User: A tyrosine sits on a helix of the ubiquinol-cytochrome C chaperone from Rhodospirillaceae, facing a designed nanobody.

The target is: MPLPFFQRRRRYEDAAHALYGLLVAKARDGAFYERLGVPDTLDGRYDMIIIHVALLLRRLSLVSPGAPTDRKSPGARLAQEVFDLMFKDMDRNLREMGVSDYKLGKEIKKMARAFYGRAMAYEAGLRDGSLETSLRETVYRTVEADPAQVAGLAAYMRREALSLSKISEDRLFAGGLAFGPVVSADPDPAVAPAFASPPKEA

The starting nanobody is: EVQLVESGGGLVQAGGSLRLSCVASGITGNLDFMAWYRQPPGNERDWVATIMLRLTLYADSVKGRFTVSRDNAKNTLYLQMNSLEPEDTATYYCWDPDRNIWGQGTLVTVSS

How do they meet?

Advisor: That tyrosine, Y116, lies against nanobody W47 and T50, while CDR2 also reaches the target helices carrying S61 and A79. Numbering runs sequentially along each chain, not by an antibody scheme. All structures and binding effects here are computed rather than measured, and may be mistaken.

User: In the first round, does the nanobody mutation R54->W leave binding intact?

Advisor: No, it is predicted to impair binding. R54 in CDR2 only grazes target S61 and L62, and with tryptophan the nanobody has no reliable placement. The rigid ring may fit poorly at this edge.

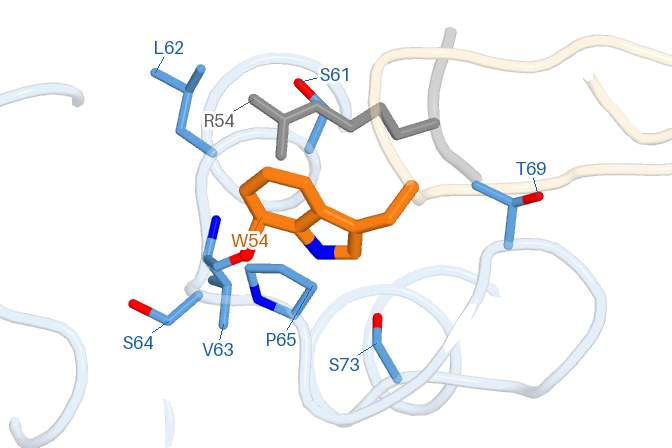
R54->W near target S61 and L62, with the old side chain gray, the new one orange and target residues blue. Only one of the repeated predictions is pictured each time, with dashes for its possible hydrogen bonds; the text counts only contacts that most of the models share.

User: With T50->M, does the nanobody become less sticky?

Advisor: No, it is predicted to become stickier, and the mutation is kept. This CDR2 position trades contact with target Y116 for M120. Methionine's longer, nonpolar chain probably suits that greasy surface.

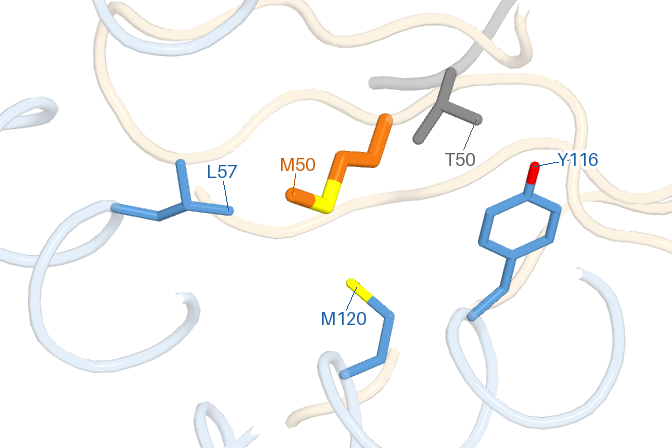
T50->M with target L57, Y116 and M120.

User: Would F33->W tighten or loosen the grip?

Advisor: Tighten it greatly, by prediction, so it carries forward. In CDR1, F33 rests against target E123, whereas tryptophan spans Y116, A119, M120 and E123. The broader ring plausibly covers the helix face better. The nanobody also shifts, bringing its framework D46 against target K109.

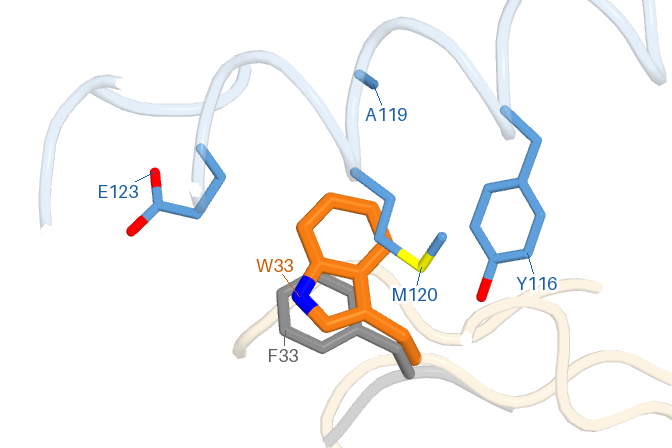
F33->W with target Y116, A119, M120 and E123, the old binder overlaid on the new pose.

User: Would R54->G/L57->H/Y58->R outcompete the best design so far?

Advisor: No, it is expected to lose heavily. The nanobody docks differently, with its G54 only brushing the target. Its residue 57 leaves target A79 for F87 and a hydrogen bond to D84, keeping F83, while residue 58 loses its backbone hydrogen bond to target Q80. No single CDR2 mutation can be blamed.

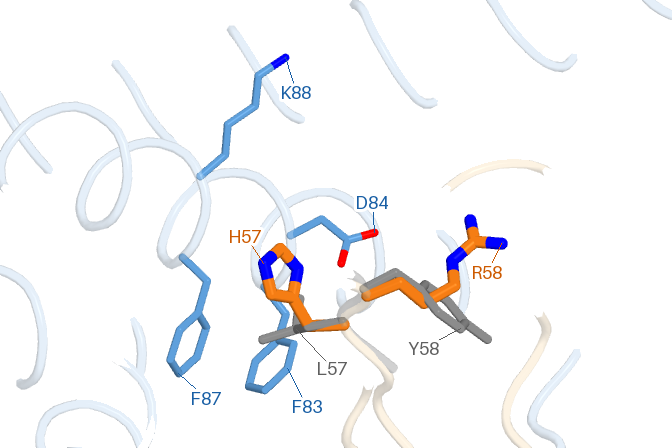
L57->H/Y58->R with target F83, D84 and F87, the old binder overlaid on the new pose.

User: Does Y58->W/P97->V/N100->D leave binding intact?

Advisor: Yes, and predicted binding improves, making this the best design so far. W58 keeps the backbone bond to target Q80. In CDR3, V97 meets target Y116 and M120 as proline does, and D100 forms a salt bridge with target R113, where asparagine has no lasting contact. Nanobody L55 and L57 also gain target L60 and L57, respectively. The charge pairing may help, but the mutations share the credit.

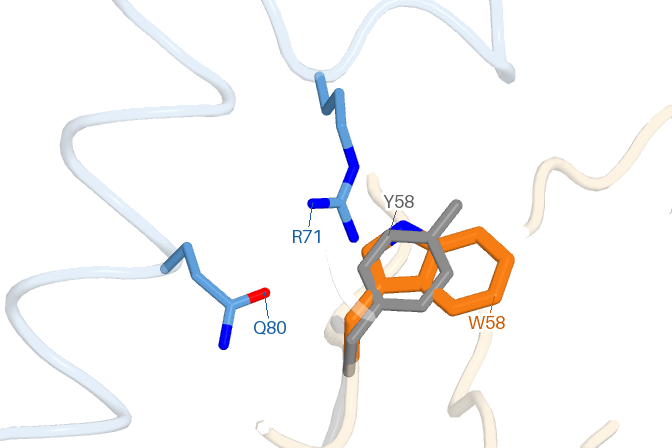
Y58->W with target R71 and Q80.

User: Is the M34->F/L57->Q/D98->M variant less sticky?

Advisor: Yes, far less in the prediction, with no dependable pose. Beforehand, M34's backbone bonds to target Y116, nanobody L57 nestles among target L57, A79 and F83, and D98 touches target M120. Polar glutamine may suit that oily patch poorly, though its effect is not isolated.

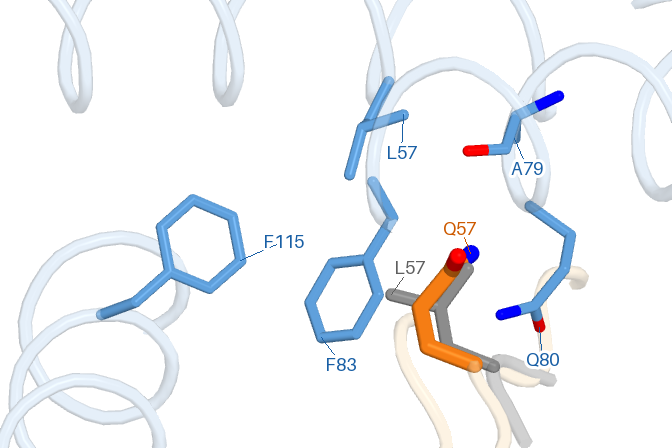
Nanobody L57->Q with target L57, A79 and F83.

User: Would I51->L tighten or loosen the grip?

Advisor: Likely neither, as modelled, so I51 stays. Either residue bonds to target Y116 through its backbone, which may explain the tolerance, although nanobody L55 slips off target L60.

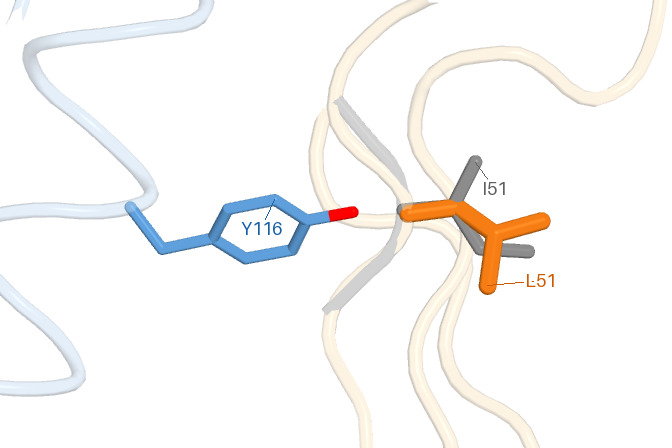
I51->L beside target Y116.

User: Would T56->K outcompete the best design so far?

Advisor: No, it is predicted to lose by a wide margin. T56 in CDR2 skims target P68 and Q80. Lysine gains a backbone hydrogen bond to Q80, but in a different binding arrangement. The local contacts do not explain the loss.

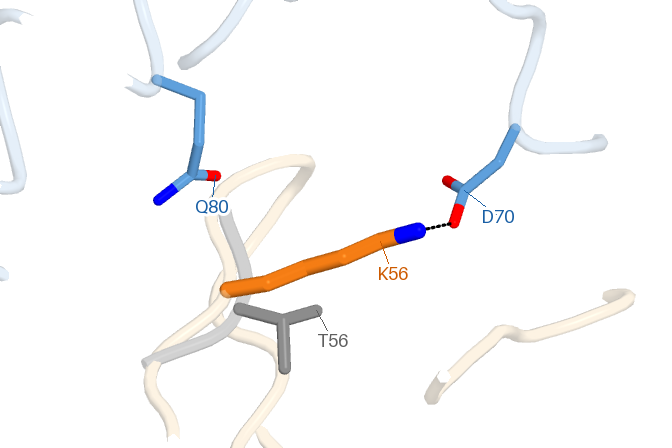
T56->K with target D70 and Q80, the old binder overlaid on the new pose.

User: Does binding survive L55->S/T56->N/L57->N?

Advisor: No, predicted binding suffers severely, and no convincing pose emerges. Together, the two leucines cover target L57, L60, S61, A76, A79 and F83. Small polar replacements probably cannot match that largely hydrophobic surface, though T56->N may contribute too.

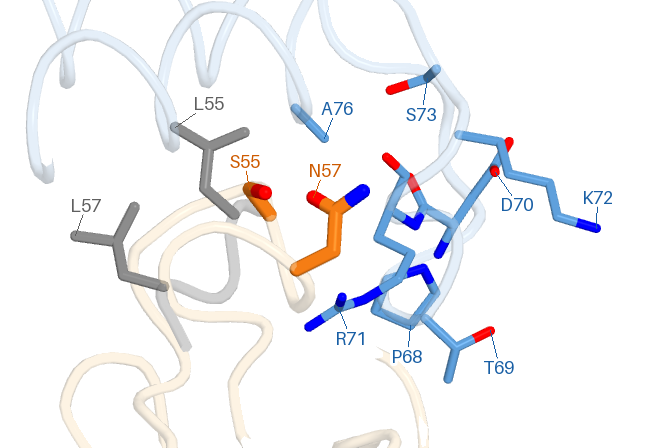
L55->S/L57->N overlaid on the earlier pose, with target P68 through S73 and A76.

User: Does W58->D make the nanobody less sticky?

Advisor: Yes, it is computed to be much less sticky. The backbone bond to target Q80 disappears and the nanobody moves. Its W33 loses target A119 and E123, and its M34 loses the bond to target Y116, despite fresh contacts elsewhere. An aromatic residue at 58 may hold the backbone in place, since tyrosine and tryptophan make the bond while the arginine and aspartate variants lack it.

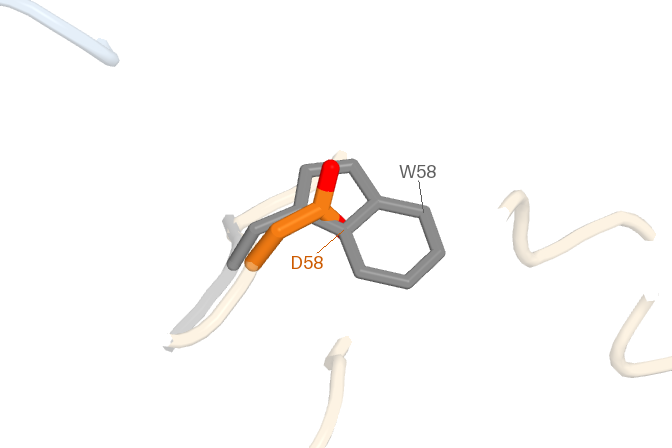
W58->D, with the old binder overlaid on the new pose.

User: Would nanobody L57->E tighten or loosen the grip?

Advisor: Loosen it sharply, according to the prediction, leaving no trustworthy pose. Leucine sits against target L57, A79 and F83, where burying a charged carboxylate would probably be costly. The histidine, glutamine and asparagine variants fit the same hydrophobic preference, but this round isolates the position.

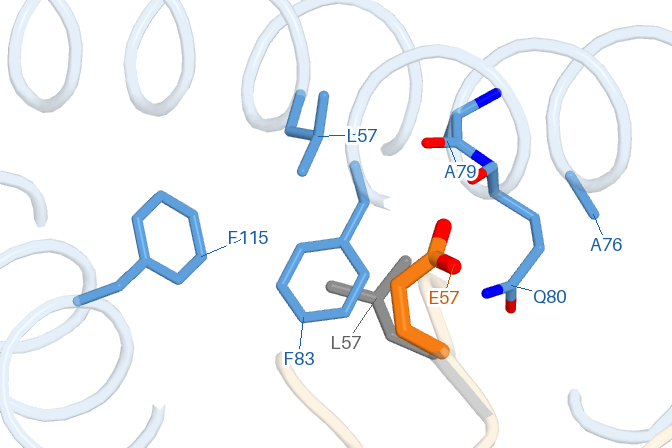
Nanobody L57->E overlaid on the earlier pose, with target L57, A79 and F83.

User: Would W33->S/R54->K/D98->S outcompete the best design so far?

Advisor: No, it is expected to fall far behind. S33 merely grazes target Y116 and M120, S98 loses M120, and K54 remains peripheral, near target S61. Nanobody A35, L55 and L57 shed contacts too. Losing tryptophan's broad surface is a plausible cause, but the effects cannot be separated.

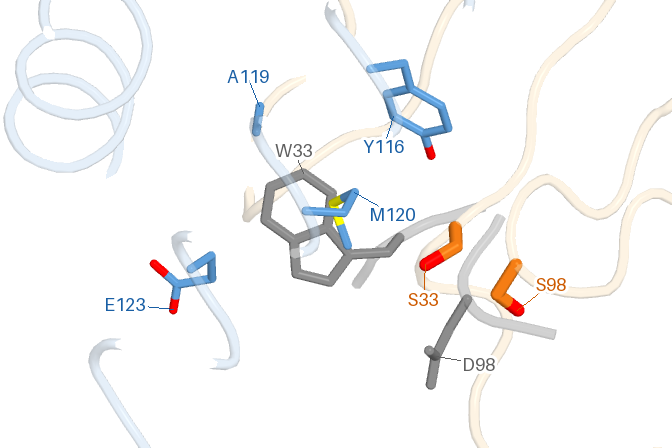
W33->S/D98->S with target Y116, A119, M120 and E123.

User: Does I51->V/V97->L/D100->E leave binding intact?

Advisor: Yes, predicted binding is essentially untouched, and the mutations are not kept. V51 retains the backbone bond to target Y116, and L97 adds target G117. E100 loses the salt bridge to target R113, while nanobody D46 gains one with target K109. Some packing is lost elsewhere, so gains and losses may cancel.

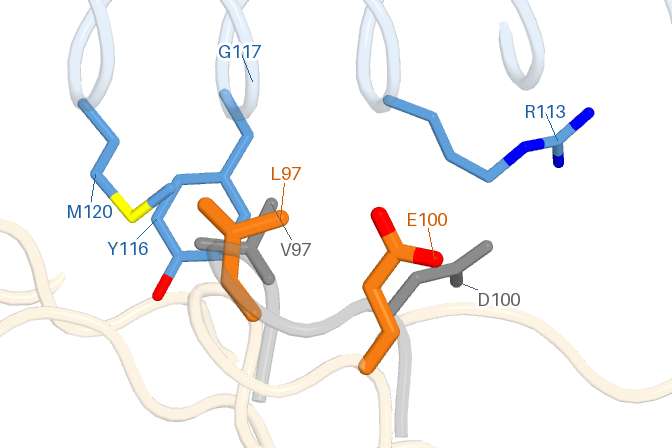
V97->L/D100->E with target R113, Y116, G117 and M120.

User: With L55->F, is the nanobody less sticky?

Advisor: Yes, far less, as modelled. Leucine fits among target L57, L60, S61, A76 and A79. Phenylalanine keeps target L57 and A79 and reaches F83 but loses the rest as the nanobody shifts, and its neighbour L53 leaves target S61. The pocket seems to prefer a branched chain to a flat ring.

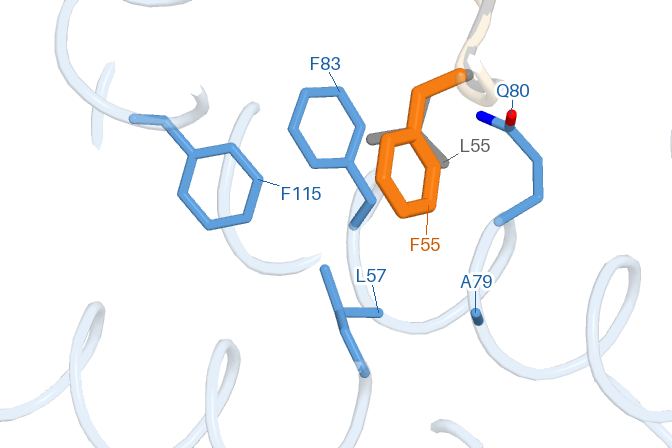
L55->F with target L57, A79 and F83, the old binder overlaid on the new pose.

User: Would L55->Y tighten or loosen the grip?

Advisor: Loosen it greatly, the prediction says. Leucine's fit between the target helices gives way to no credible pose. As with phenylalanine, the ring may be too bulky, and its hydroxyl would need a polar partner.

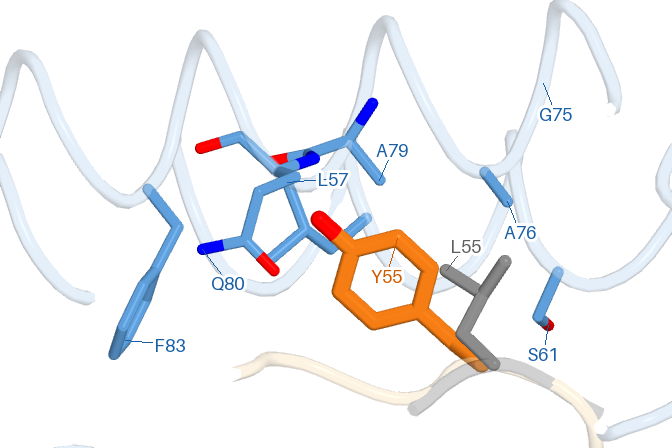
L55->Y overlaid on the earlier pose, with target L57, S61, A76 and A79.

User: Which design is best overall?

Advisor: The one carrying F33->W/T50->M/Y58->W/P97->V/N100->D, predicted to bind far better than the start, with a confidently modelled interface.

Its sequence is: EVQLVESGGGLVQAGGSLRLSCVASGITGNLDWMAWYRQPPGNERDWVAMIMLRLTLWADSVKGRFTVSRDNAKNTLYLQMNSLEPEDTATYYCWDVDRDIWGQGTLVTVSS

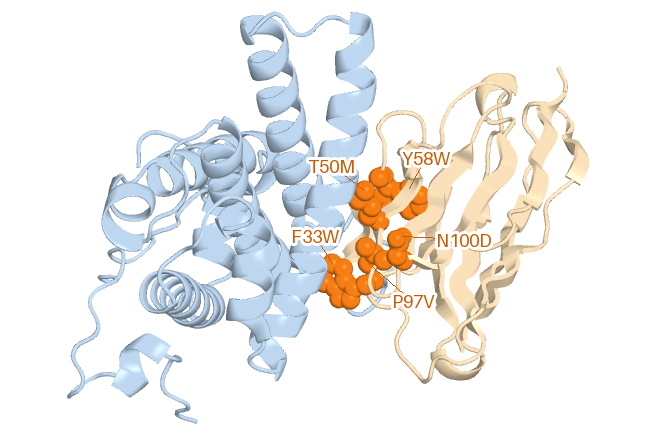
The final complex, with the target pale blue, the binder pale orange and side chains that differ from the start as orange spheres.

User: What does this target want from a binder?

Advisor: The predictions favor broad nonpolar coverage around target Y116 and M120, with tryptophan at binder position 33 and methionine at 50, supported by W95 and V97. The backbones of binder residues 34 and 51 hydrogen-bond to that tyrosine.

They also favor leucines at binder 55 and 57 against the patch around target L57, A79 and F83, and an aromatic residue at 58, whose backbone meets target Q80. Binder K63 and D100 pair with target D84 and R113, though the latter bridge appears replaceable.

They disfavor aromatic rings at binder 55, polar or charged residues at 57, charges at 58, tryptophan at 54, lysine at 56 and probably a small side chain at 33.